Q: The target is a type II toxin-antitoxin system RelE/ParE family toxin from the Terrabacteria group.

Target sequence: MSKYSVRTTAYFRKSLKKLSPDVQKTIAKFIKKHLIDVDFPDTPGKKLVGNLSGYVRFRIGSYRLITVINDDQLIITTVYVGKRSDVYNVNMKKIR

Starting nanobody, numbered sequentially along the chain: DVQLVESGGGLVQAGGSLRLSCAASGFTFDDYAMYWGRQAPGKGREWVSGIWFVGVITYYASSVKGRFTISRDNAKNTLYLQMNNLKPEDTALYYCATDEGHWYPRTLDLAYWGQGTQVTVSS

Co-folded model of the target and the binder:
Amino acid sequence: MSKYSVRTTAYFRKSLKKLSPDVQKTIAKFIKKHLIDVDFPDTPGKKLVGNLSGYVRFRIGSYRLITVINDDQLIITTVYVGKRSDVYNVNMKKIR
Amino acid sequence: DVQLVESGGGLVQAGGSLRLSCAASGFTFDDYAMYWGRQAPGKGREWVSGIWFVGVITYYASSVKGRFTISRDNAKNTLYLQMNNLKPEDTALYYCATDEGHWYPRTLDLAYWGQGTQVTVSS
Repeated sequence: MSKYSVRTTAYFRKSLKKLSPDVQKTIAKFIKKHLIDVDFPDTPGKKLVGNLSGYVRFRIGSYRLITVINDDQLIITTVYVGKRSDVYNVNMKKIR
Repeated sequence: DVQLVESGGGLVQAGGSLRLSCAASGFTFDDYAMYWGRQAPGKGREWVSGIWFVGVITYYASSVKGRFTISRDNAKNTLYLQMNNLKPEDTALYYCATDEGHWYPRTLDLAYWGQGTQVTVSS
């Protein structure tokens, strides 16, 4: 049983739905295997800096999953997913 | 208003099968994870199964894994639970449930619950 609960934001769900159905399944399976079905996330995320400070990024092939990890409440919130090139252009106002 | 209406319960002999349905309205169904819970007489509510909005991701309580199958039809805004090889200990009021904007693999802390449909399994 995973120690962490996983939440999604509206921005994450919108960003996921822009991707093809096969990519959506790939992203969902990554979240299940590495964030939900483990006691702790079993793949390292990268802590982000600058305007994305406080977020953790996971690599899924050419895609990037942006999260907030709250270790006190044991909650991982998925906030955005997109291609590697799009991560540099993520608008902080839209992440909410 | 969020509405969740369960149906398909009934009386069935041990070893039998039932298919429960949950008709959902008042929200964008394909944005939400959906869940089944149950409550046996004199016991607390128990988490049974969950399905993410990407419907290939499903979870089951160990007591029902291999016997129950959760599914969803997003075109019909309907959640299903196929229950096979039913046992007397599966007797319970079965509820569907959801919560806006989040996914938990195993939780009863959900904002919206249906009124339930009774399943009674006789030996």

A: All structures and effects here are computed rather than measured, with each outcome drawn from a comparison of predicted interfaces.

Q: The first round makes W52F and H102G in the binder. W52 in CDR2 rests against target A28, and H102 in CDR3 against target R7. Is the pair likely to improve, impair or maintain binding?

A: It likely impairs binding. The variant has no reliable predicted pose. Both side chains shrink, so lost packing is plausible, but their effects cannot be separated.

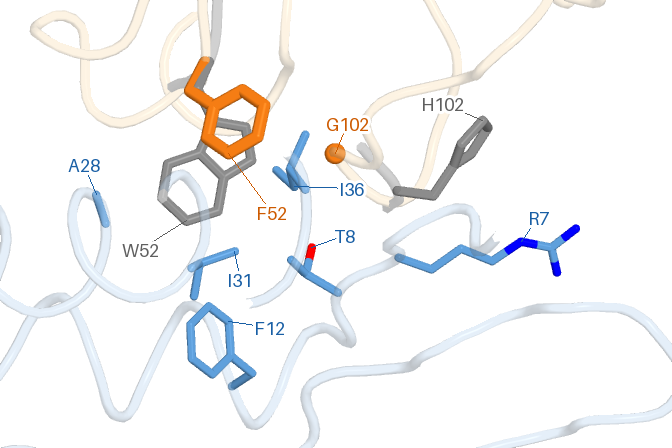
W52F and H102G near target R7 and A28, with old side chains gray, new ones orange and target residues blue. Throughout, dashed lines are the polar contacts of just the one model drawn; some don't hold up in repeat predictions, and the text doesn't count them.

Q: Next come D31G, F53W and Y104F. Binder D31 forms a salt bridge with target K17, F53 touches target R13 and L16, and Y104 meets target S5 and hydrogen-bonds to R7. Would you expect these mutations to loosen the hold?

A: Yes, the predicted hold loosens. With three changes and no trustworthy placement of the binder, no single mutation can take the blame.

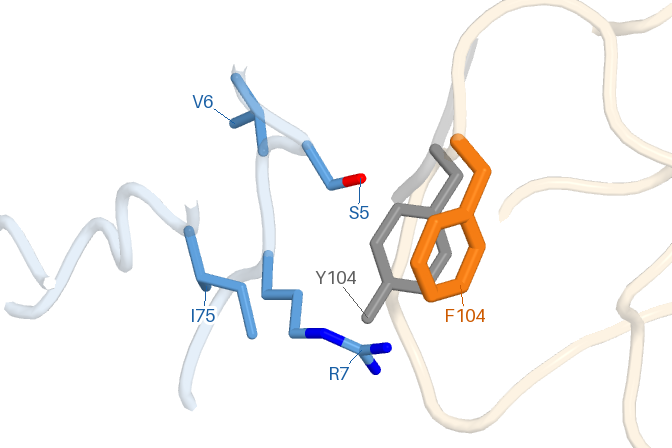
Y104F beside target S5, V6, R7 and I75.

Q: Would D31W alone, replacing the CDR1 aspartate that pairs with target K17, leave binding any different?

A: Yes, binding is predicted to be weaker. The pose is uncertain, but a bulky indole may fit poorly beside the charged side chains of this target helix.

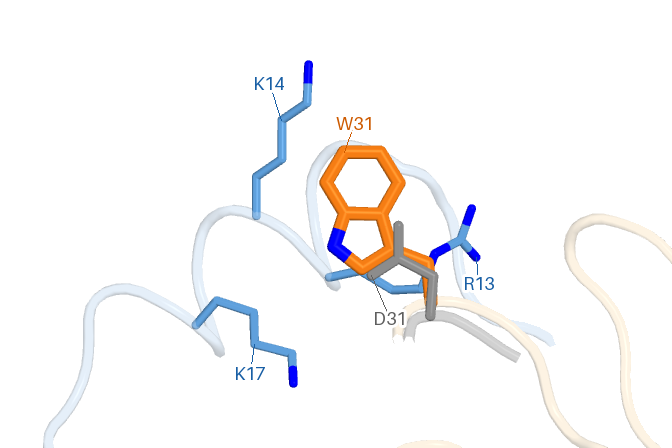
D31W beside target R13, K14 and K17.

Q: Y59F and Y104F each remove a hydroxyl. Binder Y59 lies against target K32 and D37, and Y104 against target S5 and R7. Does the pair raise, lower or preserve binding?

A: It roughly preserves predicted binding, so the start remains the current lead. F59 touches target K32 and I36. F104 loses the hydrogen bond to target R7 but contacts S5, V6 and I36, pairing backbones with V6. Neither hydroxyl seems essential, perhaps because the new contacts compensate.

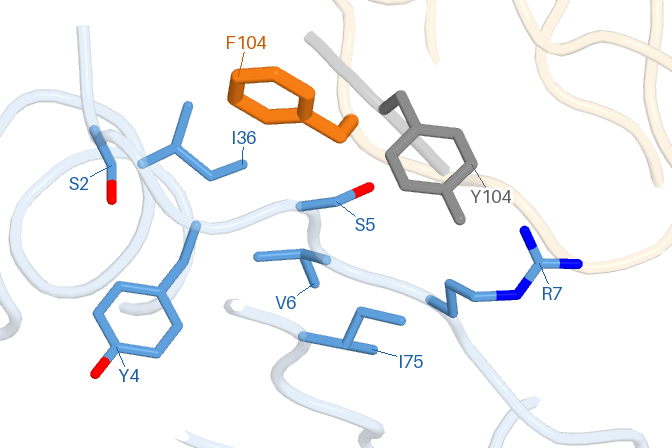
Y104F among target S5, V6, R7 and I36.

Q: Y59Q removes the ring that lies against target K32 and D37. Is that an improvement or a liability?

A: Neither; it is predicted to be neutral and is not kept. Q59 only grazes target D37, which suggests the ring contributes little.

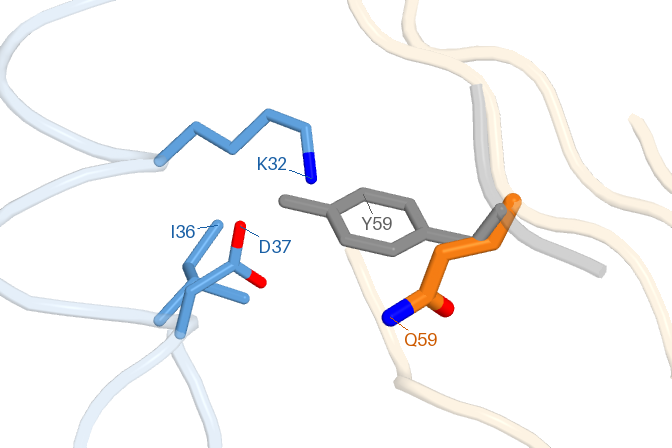
Y59Q near target K32, I36 and D37.

Q: Y59L replaces that same tyrosine, while P105R replaces a CDR3 proline touching target I36. Do they leave binding unchanged?

A: No, predicted binding goes up, and this becomes the current lead. Yet L59 only brushes target K32 and D37, and R105 has no consistent partner. Elsewhere, binder D31 gains packing and a salt bridge with target R13, and W52 reaches target T8. Binder G101 loses a hydrogen bond to target T8, while H102 and Y104 lose their packing against target R7 and S5, respectively. The gain may come from the loops resettling, through either mutation or both.

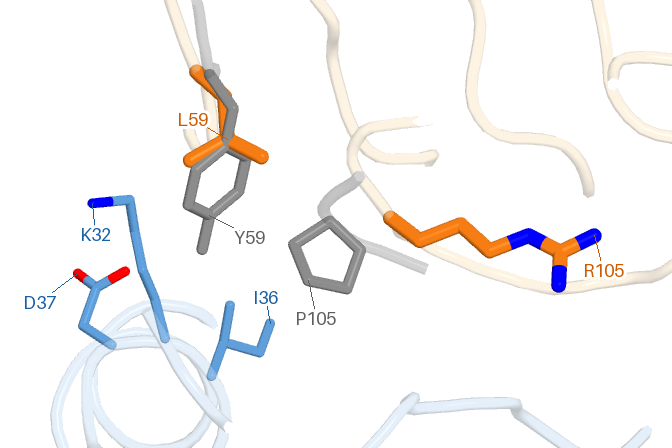
Y59L and P105R near target K32, I36 and D37.

Q: In this lead, binder V54 touches target A28, and W103 lies across target S5, R7 and I75. What is your estimate for V54F with W103T?

A: They likely impair binding. F54 moves to target L16 and Q24, while binder V56 picks up A28. T103 hydrogen-bonds to target R7 but lacks the tryptophan's packing. One polar bond may be a poor trade for a broad ring covering the strands, though V54F could also contribute.

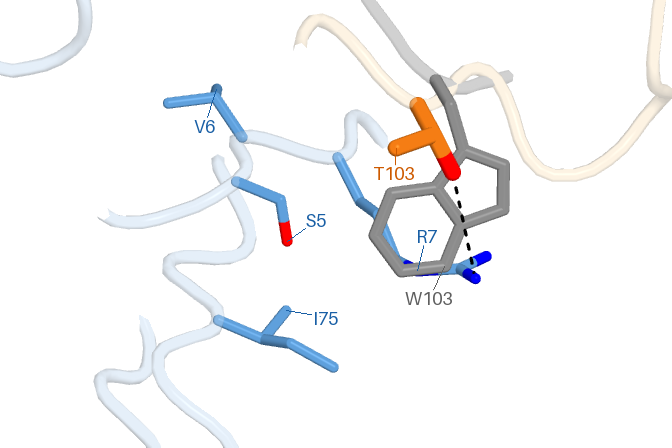
W103T beside target S5, R7 and I75.

Q: Binder W52 now nestles among target T8, F12, A28 and I31. H102 pairs backbones with target T8, and both touches and hydrogen-bonds to R13. Would you expect W52A with H102Q to loosen the hold?

A: Yes, the predicted hold loosens greatly, and no dependable pose emerges. Alanine would leave a largely hydrophobic patch uncovered, a plausible cause, although the histidine changes too.

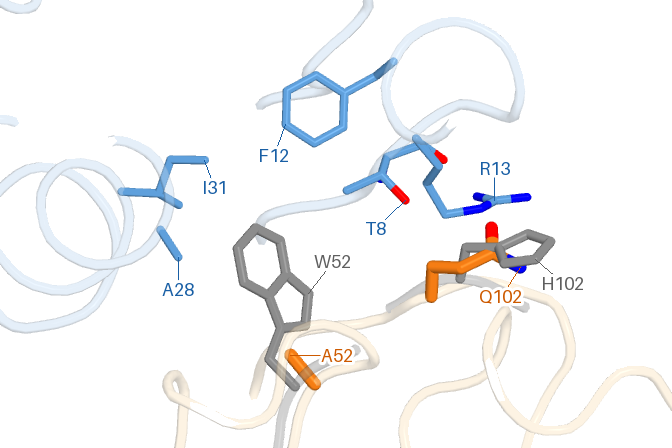
W52A and H102Q with target T8, F12, R13, A28 and I31.

Q: In CDR2, F53 contacts target F12, R13 and L16, V54 contacts A28, and I57 contacts A28 and K32. Would a variant with F53W, V54N and I57D bind any differently from the current lead?

A: Yes, far more weakly, by prediction. It cannot be placed with confidence. Enlarging one hydrophobic side chain and making two others polar may spoil the loop's fit against the target helices.

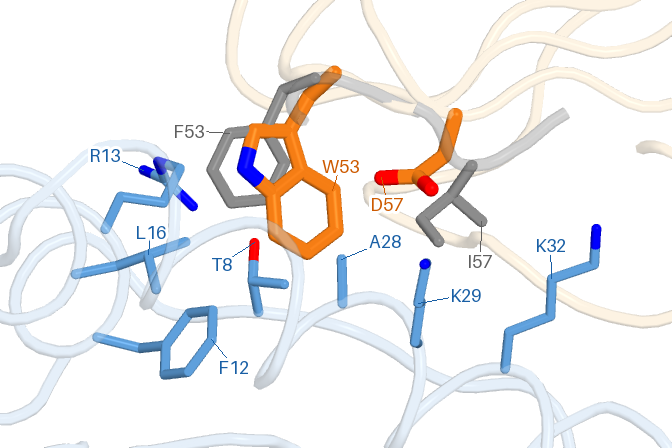
F53W and I57D near target F12, R13, L16, A28 and K32.

Q: I57V alone trims a carbon from the side chain against target A28 and K32. Does it raise, lower or preserve binding?

A: It raises predicted binding and joins the current lead. V57 touches the same two residues, so the contacts do not explain the gain. The smaller nonpolar group may simply fit more comfortably.

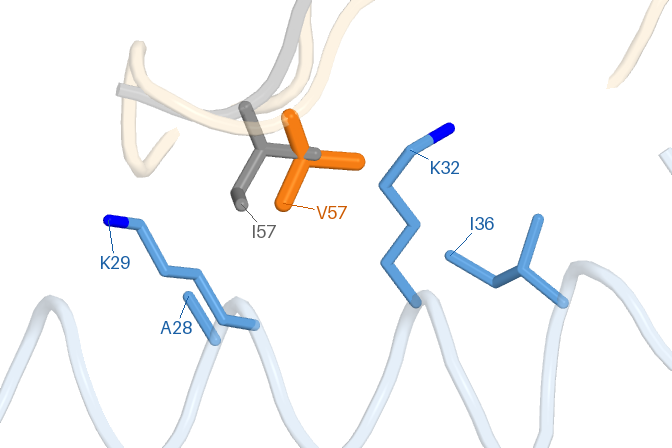
I57V beside target A28 and K32.

Q: W52I puts an aliphatic side chain where the indole meets target T8, F12, A28 and I31. Does it improve binding, or is it a liability?

A: It is a large predicted liability. I52 loses those contacts and only skims target I36. Binder F53 shifts from target R13 and K17 toward A28 and I31, and Y104 reaches target T8, as though filling the vacancy. This single mutation suggests that the broad indole both covers the patch and keeps its neighbours in position.

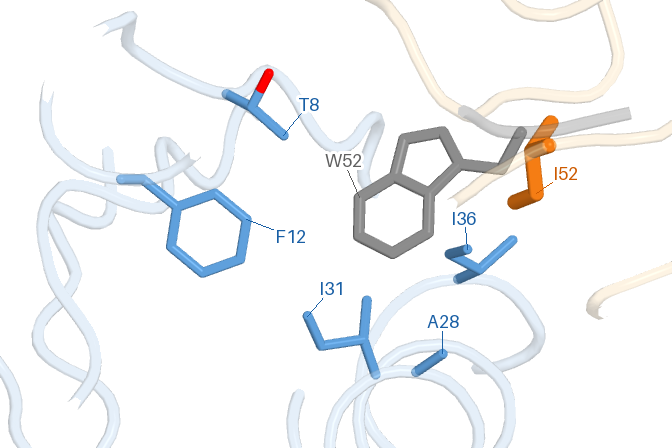
W52I among target T8, F12, A28, I31 and I36.

Q: W52F keeps a ring on that patch, and comes with H102V, replacing the histidine bonded to target T8 and R13. Is binding unchanged?

A: No, computed binding goes down. F52 scarcely reaches target A28, and V102 only grazes target R7. Binder D31 loses its salt bridge to target R13, and F53 loses target F12 and K17. Binder E100 now pairs with R13, G101 with the T8 backbone, and V54 touches target Q24. These substitutes apparently fall short, with either mutation possibly responsible.

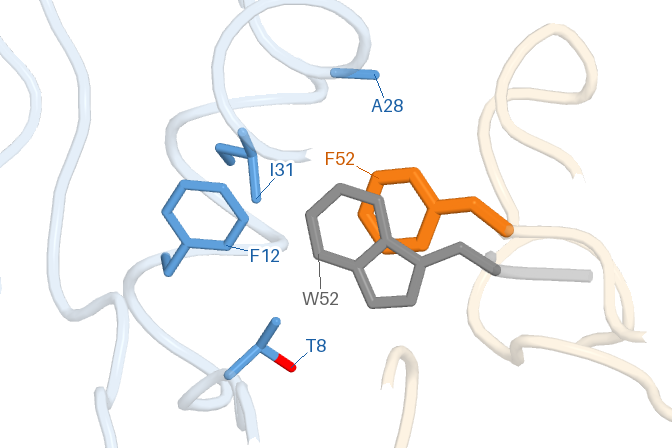
W52F near target T8, F12, A28 and I31.

Q: Binder V56 lies against target K25 and K29. Would you estimate that V56D improves, impairs or maintains binding?

A: It likely impairs binding, even though D56 keeps both contacts and adds a salt bridge to K25. An exposed ion pair may not repay the cost of stripping water from a carboxylate, whereas valine suits the lysines' hydrocarbon stems. Binder R106 also comes close to target K3, a possible repulsion.

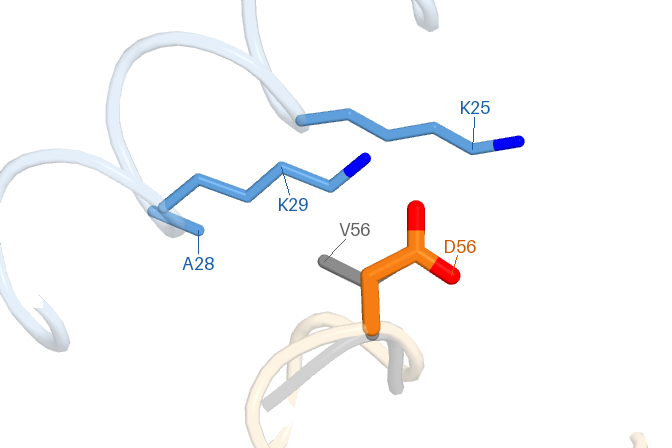
V56D beside target K25, A28 and K29.

Q: Now take W52R, W103E and R106I. Binder W52 covers the patch around target F12, W103 covers target S5, R7 and I75, and R106 touches target M1. Would you expect a looser hold?

A: Yes, a far looser one is predicted, with no credible pose. Swapping both large aromatics for charges probably removes much of the packing, though this round isolates none of the three mutations.

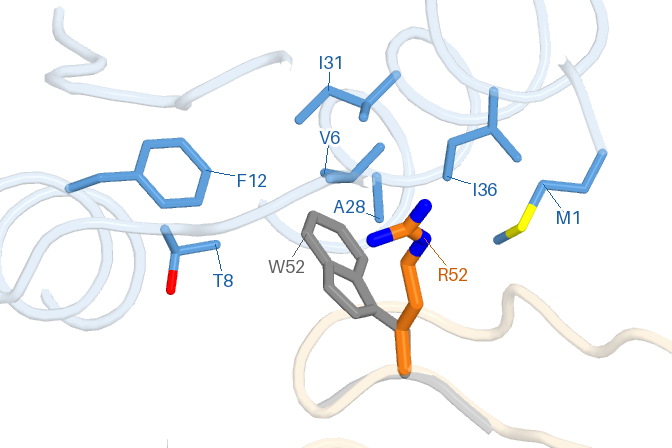
W52R, laid onto the earlier design's pose, near target T8, F12, A28 and I31.

Q: Binder Y104 pairs backbones with target V6 and touches I36, while binder T107 and L110 have no lasting target contact. Would Y104F, T107S and L110Y together make binding any different?

A: Yes, it is predicted to be stronger, and all three enter the current lead. F104 keeps the same contacts, and S107 and Y110 still have no regular partner, so the contacts leave the gain unexplained. An effect on CDR3's shape is possible.

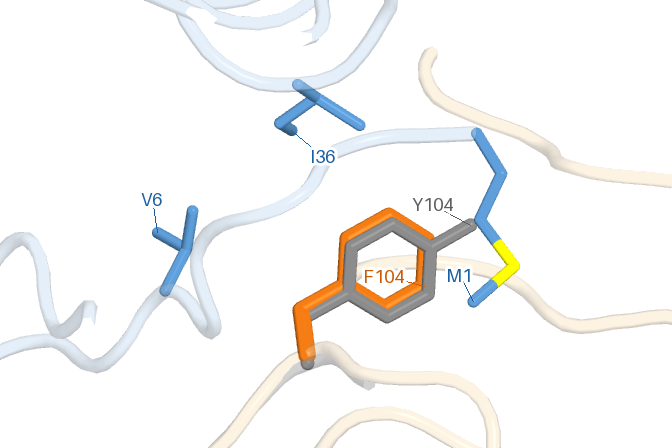
Y104F near target M1, V6 and I36.

Q: Binder F53 sits against target F12, R13, L16 and K17. Does F53E raise, lower or preserve binding?

A: It lowers predicted binding sharply. E53 makes only glancing contact with target T8. Binder D31 loses its salt bridge to target R13, and V54 slips from target A28 to L16. Despite the nearby positive charges, this site seems to need a nonpolar ring against its hydrocarbon surface.

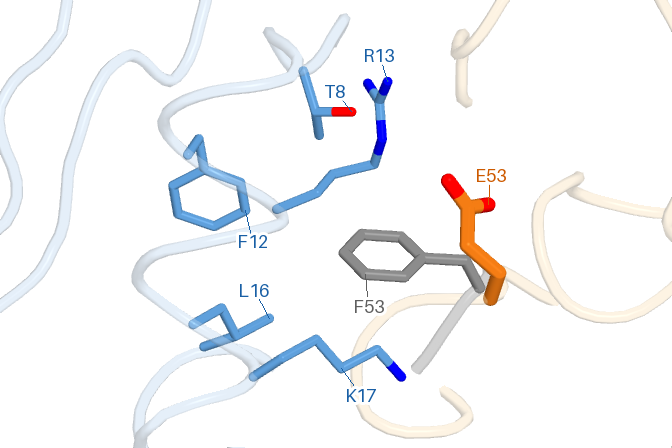
F53E among target T8, F12, R13, L16 and K17.

Q: Binder H102 bonds to target T8 and R13, and R106 touches target M1. Is H102A with R106I an improvement or a liability?

A: The pair is a predicted liability. A102 keeps the backbone bond and rests against target T8, but loses the hydrogen bond and packing with R13. I106 still touches target M1. That points toward the missing imidazole, without ruling out a cost from R106I.

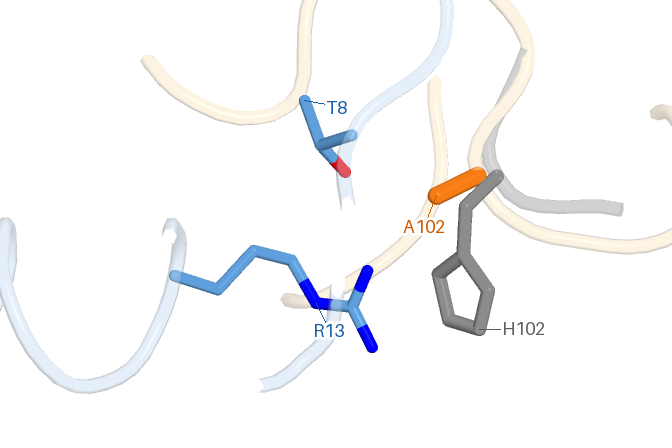
H102A beside target T8 and R13.

Q: Binder D31 lies against target R13 and forms salt bridges with both R13 and K17. Does D31Q leave binding unchanged?

A: Yes, essentially unchanged in the prediction, so the current lead keeps aspartate. Q31 trades the salt bridges for a hydrogen bond to target R13. A polar partner appears sufficient, which suggests that the earlier tryptophan suffers from its bulk or hydrophobicity more than from lost charge.

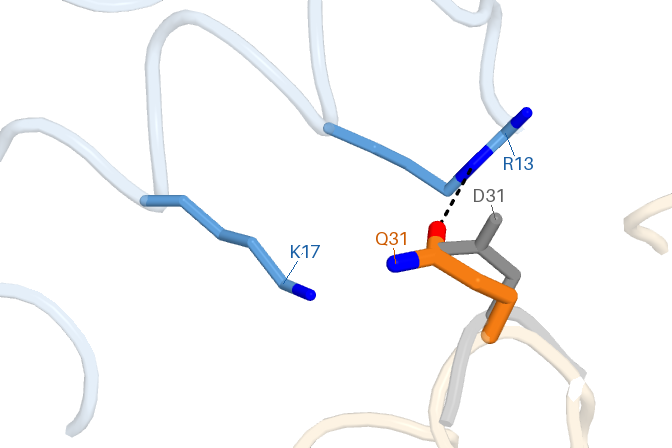
D31Q beside target R13 and K17.

Q: F53R replaces the ring against target F12, R13, L16 and K17 with a long, positive side chain. What is your estimate?

A: It likely impairs binding severely. There is no reliable pose to inspect. Repulsion from target R13 and K17 may contribute, but since glutamate also fares badly, losing the phenyl ring's fit is the simpler explanation.

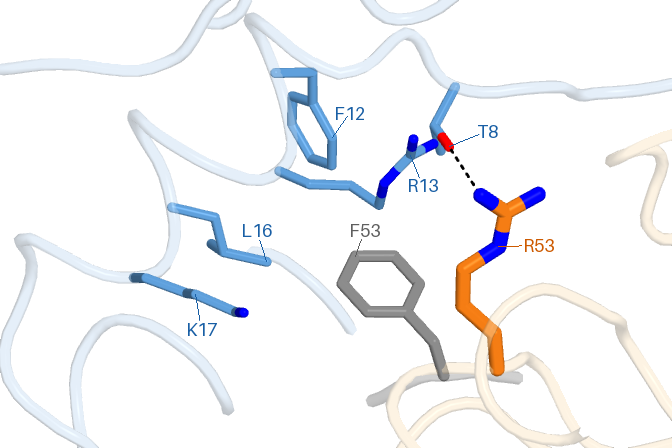
F53R near target F12, R13, L16 and K17.

Q: Which design ranks best overall?

A: The one carrying I57V, Y59L, Y104F, P105R, T107S and L110Y. It is predicted to bind far better than the start, with a confidently modelled interface.

Its sequence: DVQLVESGGGLVQAGGSLRLSCAASGFTFDDYAMYWGRQAPGKGREWVSGIWFVGVVTLYASSVKGRFTISRDNAKNTLYLQMNNLKPEDTALYYCATDEGHWFRRSLDYAYWGQGTQVTVSS

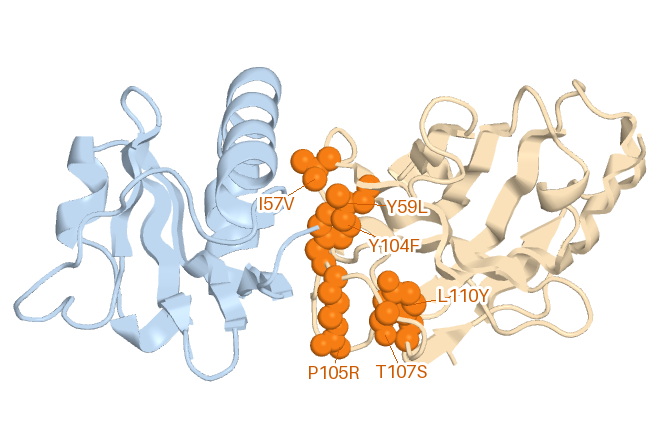
The whole final complex, with the target pale blue, the binder pale orange and side chains that differ from the start as orange spheres.

Q: What does this target want from a binder?

A: The predictions favor an aromatic core in CDR2: W52 against target T8, F12, A28 and I31, and F53 against target F12, R13, L16 and K17. Single mutations at either position carry large predicted costs. Beside them, small nonpolar side chains suit the target helix spanning K25 to K32, with valine favored over aspartate at binder position 56 and over isoleucine at 57.

In CDR3, they favor backbone pairing with the target strand, from binder H102 to T8 and from F104 to V6. Histidine at 102 also reaches target R13, and tryptophan at 103 covers target S5, R7 and I75, though support for both comes only from combined mutations. Binder position 31 accepts aspartate or glutamine, and 59 is tolerant.

The predictions argue against shrinking W52, putting either charge at 53, or placing tryptophan at 31. They also caution against adding acidic residues just because the target is rich in lysine and arginine, since at binder positions 53 and 56 nonpolar packing is favored over an opposite charge.